# Interface mutations in a nanobody designed against Immunity protein 50

The nanobody covered a surface of Immunity protein 50 built from β-strands and adjoining loops, where aliphatic residues lay beside glutamines and acidic side chains. All structures were predicted, and all binding outcomes were computed from them rather than measured.

Target sequence: MRITLTALHSDPSSALWVDFRCAFGEGRGQWLGAPPQVAQEHEVELSLEDEFRWQHNLWASAGPEPQMTRDKDGLHITGQLLQVDEDGGAALAIGASIILLSVQGCTRPLPGFISLLARQVSLQPLAL

Starting nanobody: QVQLQESGGGLVQPGGSLRLSCAASGSISIILATGWYRQAPGKQREQVATILINDETFYADSVKGRFTISRDNAKNTVYLQMNSLKPEDTAVYYCNAFYLNPDRRFGRSWGQGTQVTVSS

This is the structural model for those sequences.
């Protein structure tokens, strides 16, 4: 996913958090690469480490537009859930980007649009 | 593991056309997404075109209307038709796939790349 960095935040644990914009809106996540600078563009893999549970933090959406927003509760994503395997591994599409999830209890037909709230978000930049 | 083999790169004059192919092989259960990325010297790798399992397509703004991604599921092959080529399209083009293995683990693979050079 192509992102533009808009802010950097450090905490006492030395974790680096970034604010970013993308084609679908805005987000925040932990930066797993070499220290970046504001205004830099990066191609990243977005990871959501949350355990998602149907009707708790992941639910059906009417779609059809992928969206990403952030607020005080976390990162909100609307996208297309493509597949869930028997072990709860799942693939979510937001535009051209695929995000891996852990999902429990999803019974809707797939592919289908969903919304989720994520709180354990990380960004891995692609190597040049 | 999925192996990707790109082909169809080469030298072409401005305004010309090329068709890139990306053939997938190996142990595959399902391919969820296949795409083309490119990298010019001194630049970051950028997304060019992507096709999802549900046939949705996505293009970078710089190639919209000139490039077309398509898929032949019988051959596990994805194509990039590149028309009206410009010197700015000169890059190494990489195929990328996101897939489910038979052991139910997701994977991502990159091809080795194919050179496209647009010059007079």
């Amino acid at each position: 996913m192509r992102i533009t960095l808009t802010a950097l935040h450090s905490d006492p644990s030395s974790a680096l958090w970034v604010d970013f914009r993308c084609a679908f809106g805005e987000g925040r996540g932990q930066w797993l690469g070499a220290p970046p600078q504001v205004a830099q563009e990066h191609e990243v893999e977005l990871s959501l480490e949350d355990e998602f549970r149907w009707q708790h933090n992941l639910w059906a959406s009417a779609g059809p537009e992928p969206q990403m927003t952030r607020d005080k509760d976390g990162l909100h994503i609307t996208g297309q859930l493509l597949q869930v395997d028997e072990d709860g591994g799942a693939a979510l599409a937001i535009g051209a980007s695929i995000i891996l999830l852990s999902v429990q209890g999803c019974t809707r037909p797939l592919p289908g649009f969903i919304s989720l709230l994520a709180r354990q978000v990380s960004l891995q930049p692609l190597a040049l | 593991q999925v192996q990707l083999q790109e082909s169809g790169g080469g030298l072409v004059q401005p305004g010309g056309s090329l068709r890139l192919s990306c053939a997938a092989s190996g142990s595959i259960s399902i391919i969820l997404a296949t795409g083309w990325y490119r990298q010019a010297p001194g630049k970051q790798r950028e997304q060019v075109a992507t096709i999802l399992i549900n046939d949705e397509t996505f293009y970078a703004d710089s190639v919209k209307g000139r490039f077309t991604i398509s898929r032949d599921n019988a051959k596990n092959t994805v194509y990039l038709q590149m028309n009206s080529l410009k010197p700015e399209d000169t890059a190494v083009y990489y195929c990328n796939a996101f897939y489910l293995n038979p052991d139910r683990r997701f994977g991502r693979s990159w091809g080795q790349g194919t050179q496209v050079t647009v010059s007079s």

Residues are numbered sequentially along each chain, not by an antibody scheme. Every mutation was in the binder, and each variant was compared with the reference, the best design up to that point.

## I53P+F106N

In CDR2, I53 had no steady partner, while F106 in CDR3 lay against target G89, A90, A91 and L100. The substitutions greatly reduced predicted affinity. N106 kept only target L100, P53 grazed target L82, and binder N54 and E56 lost their hydrogen bonds to target Q80. Lost hydrophobic cover or a proline-distorted CDR2 could have been responsible.

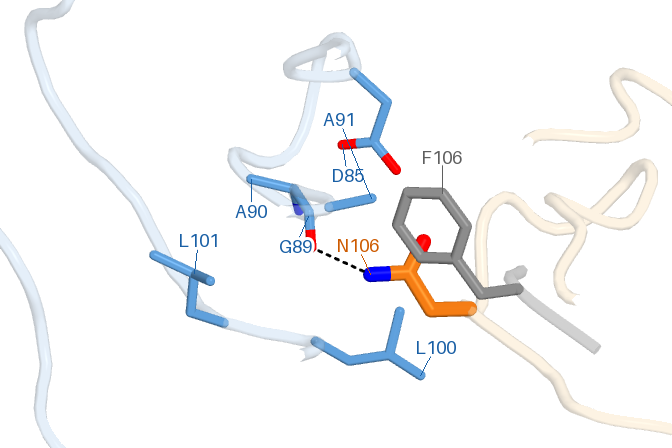
F106N near target G89, A90, A91 and L100, with the old side chain gray, the new one orange and target residues blue. The close-ups each come from a single predicted structure, whose polar contacts are dashed; the description keeps to bonds found in a majority of the models.

## F98H+R108T

Binder F98 rested on target I98 and L100, and R108 formed a salt bridge with target E45. The variant was predicted to engage the target about as strongly as the reference did, and was not kept. H98 retained target I98, while T108 only brushed target E45, suggesting that the salt bridge was dispensable.

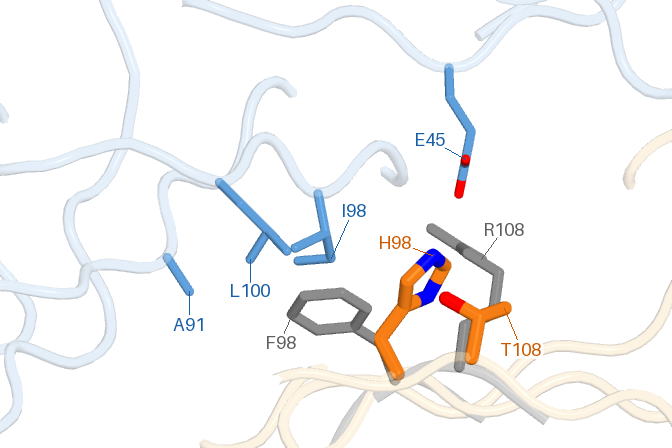
F98H+R108T beside target E45, I98 and L100.

## L52A+F98V+F106Y

Binder L52 lightly touched target A93, G95 and I98, while F98 and F106 shared the patch around target L100. In brief, the prediction was much worse. No reliable pose emerged, so new contacts could not be assigned. Shrinking two hydrophobic side chains may have left the interface underpacked.

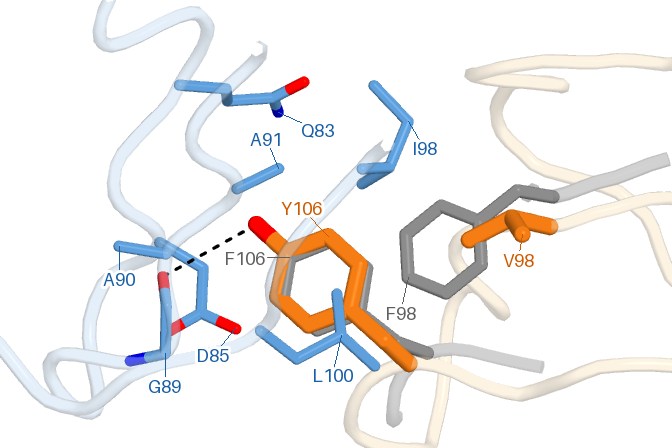
F98V+F106Y near target A90, A91, I98 and L100.

## I53M+F58Y

Binder I53 lacked a stable contact, and F58 covered target G95 and A96. Following these mutations, the complex showed essentially unchanged predicted binding, and the starting design remained the reference. Y58 preserved the ring's contacts, as suited a conservative exchange. M53 reached target L82 and P111 without evident benefit.

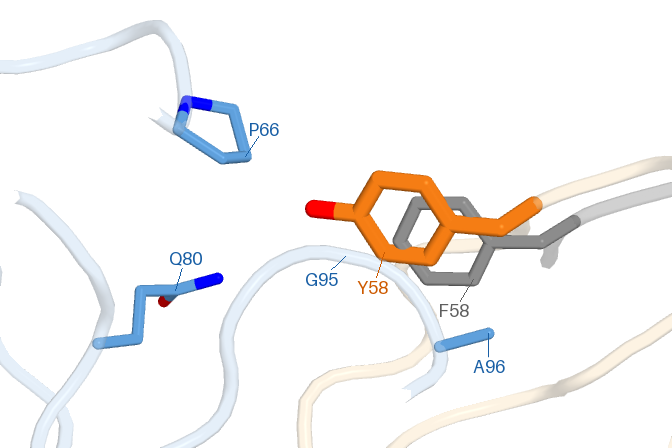
F58Y beside target G95 and A96.

## I53F+F58L+F106W

Binder F58 sat on target G95 and A96, F106 covered the patch around target A90, and I53 had no regular partner. With these mutations, the binder was expected to bind far less tightly. It could not be placed with confidence. Tryptophan may have been too bulky at position 106, although its effect was not isolated.

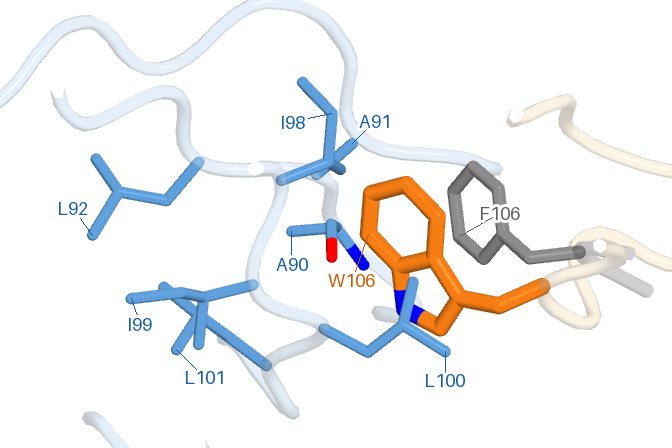
F106W near target A90, A91 and L100, with the variant laid onto the reference pose.

## I30K+L32I+F98Y

In CDR1, I30 grazed target Q83 and L32 skimmed target L82, Q83 and A91; in CDR3, F98 lay on target I98 and L100. When the mutations were modeled, the complex was stabilized, and this variant became the reference.

Y98 kept the ring's packing and added a hydrogen bond to target E45. I32 settled against target L82 and Q83, binder F106 gained target Q83 and D85, and K30 remained peripheral. Closer CDR1 packing and the added hydroxyl were both plausible contributors.

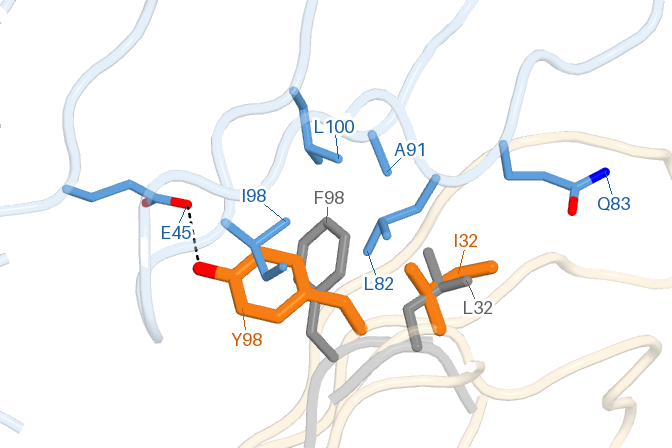
L32I+F98Y among target E45, L82, Q83, I98 and L100.

## A33L+R105Y+R108N

Binder A33 contacted target I98, R105 brushed target D85, and R108 paired with target E45. The substitutions sharply reduced predicted affinity. L33 still met target I98, but Y105 found no steady partner, N108 lost the salt bridge, and binder E56 lost its hydrogen bond to target Q80. Since losing that bridge had been tolerated earlier, crowding by leucine or removal of R105 seemed likelier causes.

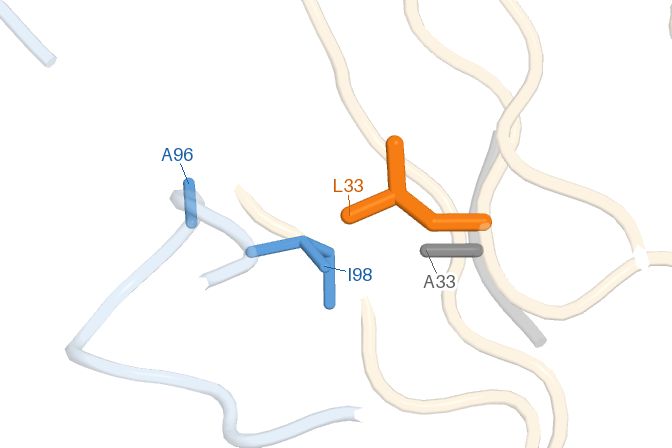
A33L beside target A96 and I98.

## K30Q+F58N

Binder K30 made glancing contact with target Q83, and F58 covered target G95 and A96. The variant was predicted to engage the target less strongly than the reference did. Q30 hydrogen-bonded to target Q83, but N58 kept only target A96, and both CDR2 hydrogen bonds to target Q80 disappeared. A flat ring lying over the glycine may have helped position CDR2.

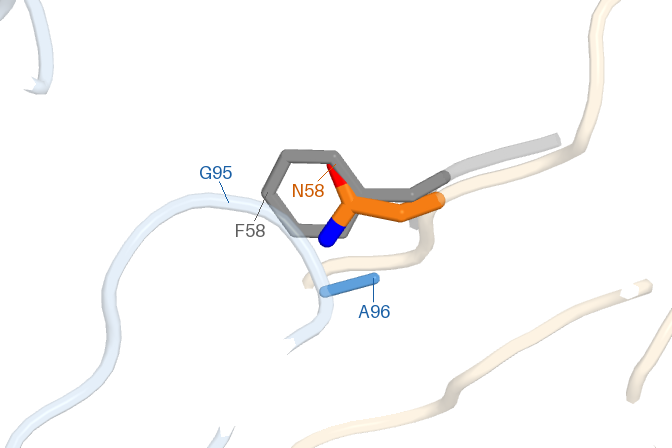
F58N beside target G95 and A96.

## L52D+Y98R

Binder L52 skimmed target A93, G95 and I98, while Y98 bonded to target E45 and rested on target I98 and L100. Put simply, the computed result was far worse. The model gave no dependable pose to inspect. Both mutations put charges near nonpolar surface, where shedding their water would probably be costly.

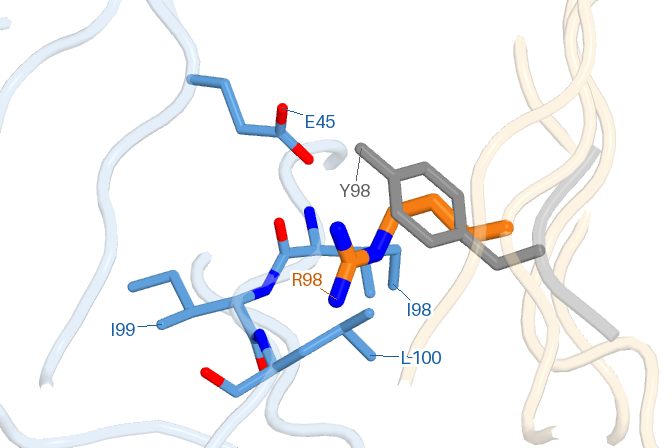
Y98R near target E45, I98 and L100, with the variant superimposed on the reference pose.

## Y98F+R104N+F106Y

Binder Y98 hydrogen-bonded to target E45, R104 formed a salt bridge with target E86, and F106 stretched from target Q83 and D85 to L100. Following these mutations, the complex showed impaired predicted binding. The hydrogen bond and salt bridge were gone, and Y106 kept the nonpolar patch but released target Q83 and D85. Any of these losses could have mattered.

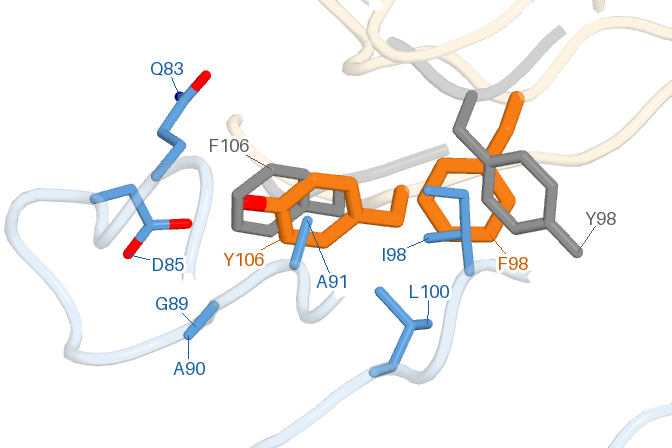
Y98F+F106Y near target Q83, D85, I98 and L100.

## D103A+F106I

Binder D103 had no persistent contact, while F106 touched target Q83, D85, G89, A90, A91 and L100. With D103A+F106I, the binder was expected to bind more tightly, and both mutations were carried forward.

I106 packed against target Q83, D85 and A90, and its backbone hydrogen-bonded to that aspartate. Binder R104 gained a main-chain hydrogen bond with target E86, which A103 grazed, and binder R105 formed a salt bridge with target D87. Binder Y98 lost its bond to target E45. The smaller, β-branched isoleucine, the removal of a negative charge, or both may have let CDR3 settle against the acidic loop.

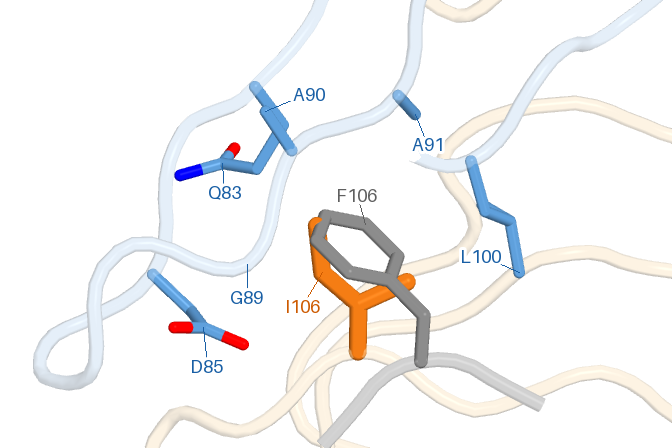
F106I among target Q83, D85, A90 and L100.

## I32H+F58Y+R105H

Binder I32 lay against target L82 and Q83, F58 covered target G95 and A96, and R105 paired with target D87. When the mutations were modeled, the complex was strongly destabilized. The binder shifted, with H32 bonding to target D87, Y58 moving onto target L82 and I98, and H105 making no salt bridge. F58Y had been tolerated before, so the histidines were the likelier cause.

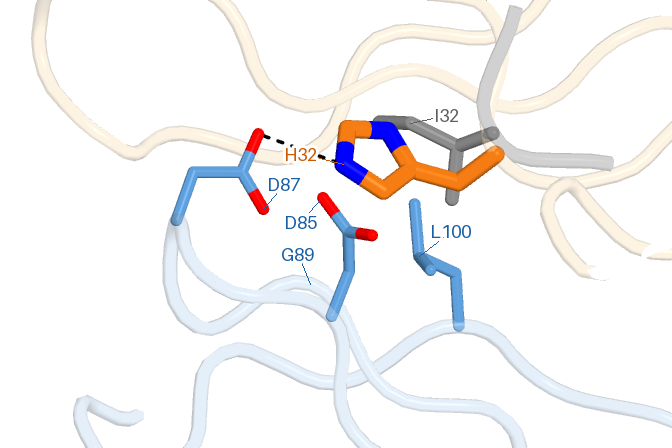
I32H near target D87, G89 and L100, with the reference binder laid onto the new pose.

## R104N+R108E

Binder R104 held target E86 through a salt bridge and a main-chain hydrogen bond, and R108 paired with target E45. The substitutions enhanced predicted affinity, and the variant became the reference.

N104 kept the main-chain bond, which required no arginine, while E108 had no steady partner. Binder R105 added packing on target D87, and framework Q44 gained contacts with target E43 and L126. Both replaced arginines lost their salt bridges, so the contacts explained the gain only partly. R104N had also appeared in a weaker variant, suggesting that its context mattered.

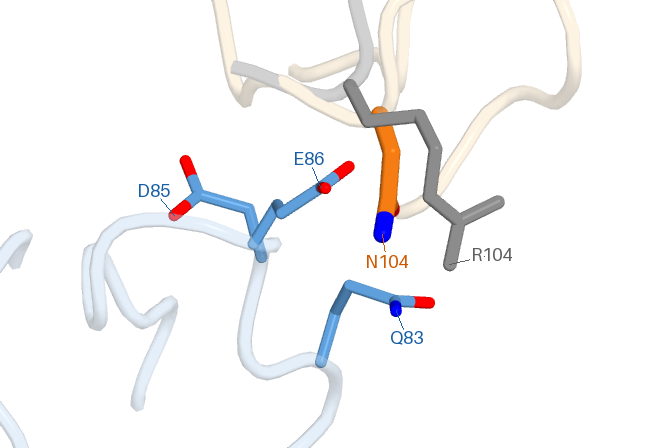
R104N beside target Q83, D85 and E86.

## L100P+I106L

The binder's own L100 rested on target Q83, and I106 engaged target Q83, D85 and A90. The variant was predicted to engage the target much less strongly than the reference did. P100 scarcely reached target Q83, and L106 moved onto target L100, losing the backbone bond to target D85. Proline's constraint or leucine's different branching may have reshaped CDR3.

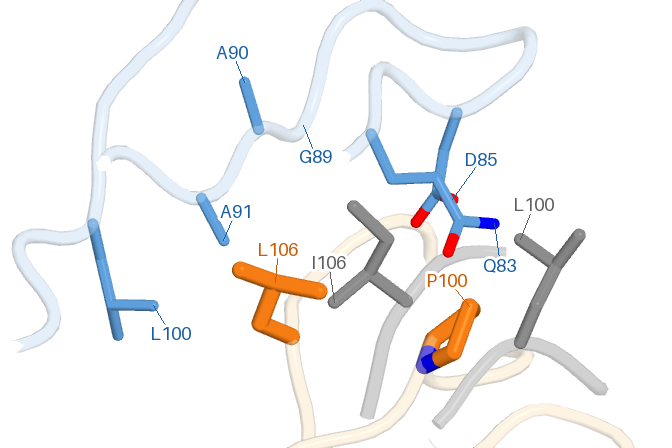
L100P+I106L near target Q83, D85, A90 and L100.

## L52M+E56Y+Y98K

Binder L52 contacted target L82 and A93, E56 hydrogen-bonded to target Q80, and Y98 covered target I98 and L100. In short, the prediction was far worse. In a shifted pose, M52 met target L82, A96 and I98, Y56 touched target Q80 without bonding, and K98 made only glancing contacts. Lysine was probably a poor substitute for a ring on nonpolar surface, though the other mutations may have contributed.

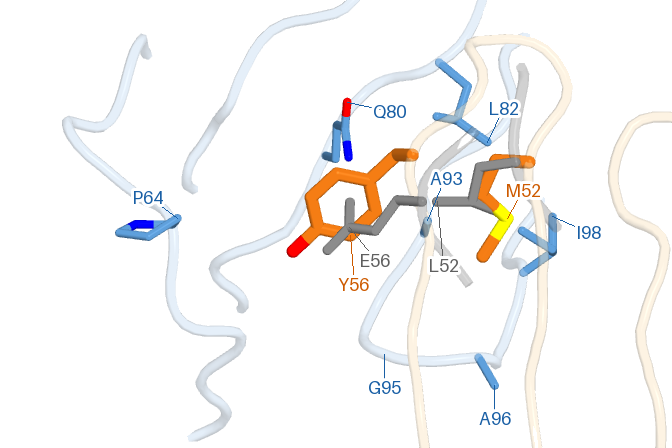
L52M+E56Y near target Q80, L82, A93 and I98.

## L52F+F58D

Binder L52 lay on target L82 and A93, and F58 on target G95 and A96. Following L52F+F58D, the complex showed weaker computed binding. F52 added target I98, but D58 lost target G95, and the CDR2 hydrogen bonds to target Q80 vanished. The resemblance to the F58N variant again suggested a supporting role for the ring at position 58.

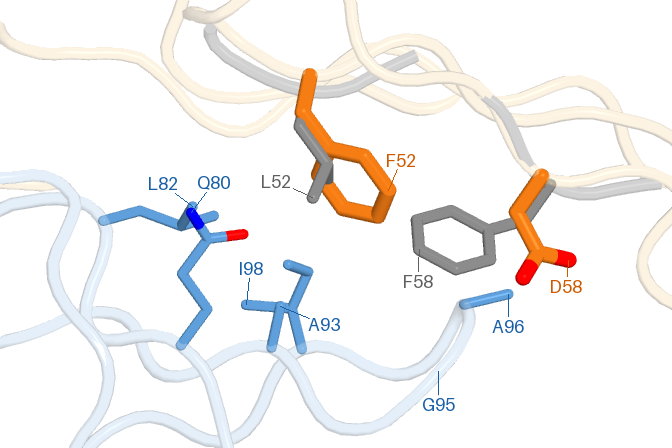
L52F+F58D among target L82, A93, G95, A96 and I98.

## Y98R+R105F

Binder Y98 rested on target I98 and L100, and R105 paired with target D87. With Y98R+R105F, the binder was expected to bind much less tightly. The pose moved, R98 formed a salt bridge with target E45 while keeping target I98, and F105 merely brushed target L100. The new charge pair apparently could not offset losing the ring and the bridge to target D87.

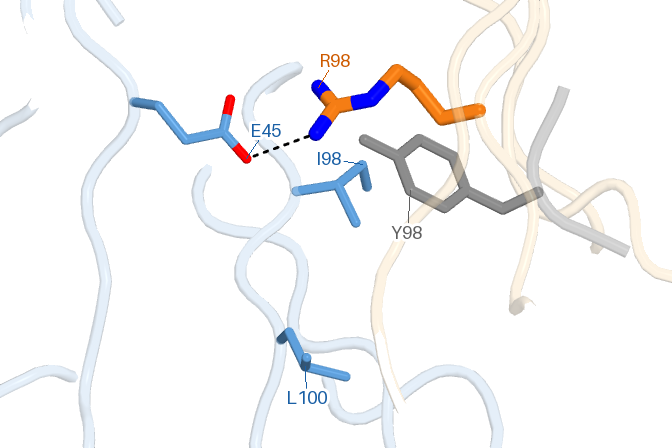
Y98R beside target E45, I98 and L100.

## I30K+L32I+F98Y+D103A+R104N+F106I+R108E

The best design overall combined these mutations. It was predicted to bind far better than the starting nanobody, with a confidently modeled interface.

Final nanobody: QVQLQESGGGLVQPGGSLRLSCAASGSISKIIATGWYRQAPGKQREQVATILINDETFYADSVKGRFTISRDNAKNTVYLQMNSLKPEDTAVYYCNAYYLNPANRIGESWGQGTQVTVSS

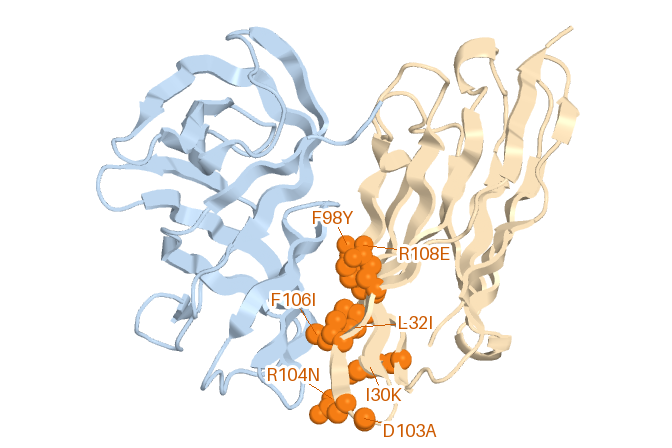
The final complex, with the target pale blue, the binder pale orange and side chains that differ from the start as orange spheres.

The predictions favored a binder that covered the target's nonpolar center and made polar contacts around its rim. Aromatic rings suited binder position 98, over target I98 and L100, and position 58, over target G95 and A96. Aliphatic I32, A33 and L52 of the binder filled in around target L82, A93 and I98. At the rim, binder N54 and E56 bonded to target Q80, K30 to target Q83, and framework Q39 and Q44 to the target backbone. Along target D85, E86 and D87, the favored CDR3 had isoleucine at 106, arginine at 105 and backbone hydrogen bonds from 104 and 106, with no need for arginine at 104 or 108.

The predictions disfavored variants with a positive charge at binder position 98, small polar residues at 58, proline at 53 or 100, extra bulk at 33, or a replacement for R105. Because mutations were always made in combination, these single-position preferences remain inferences.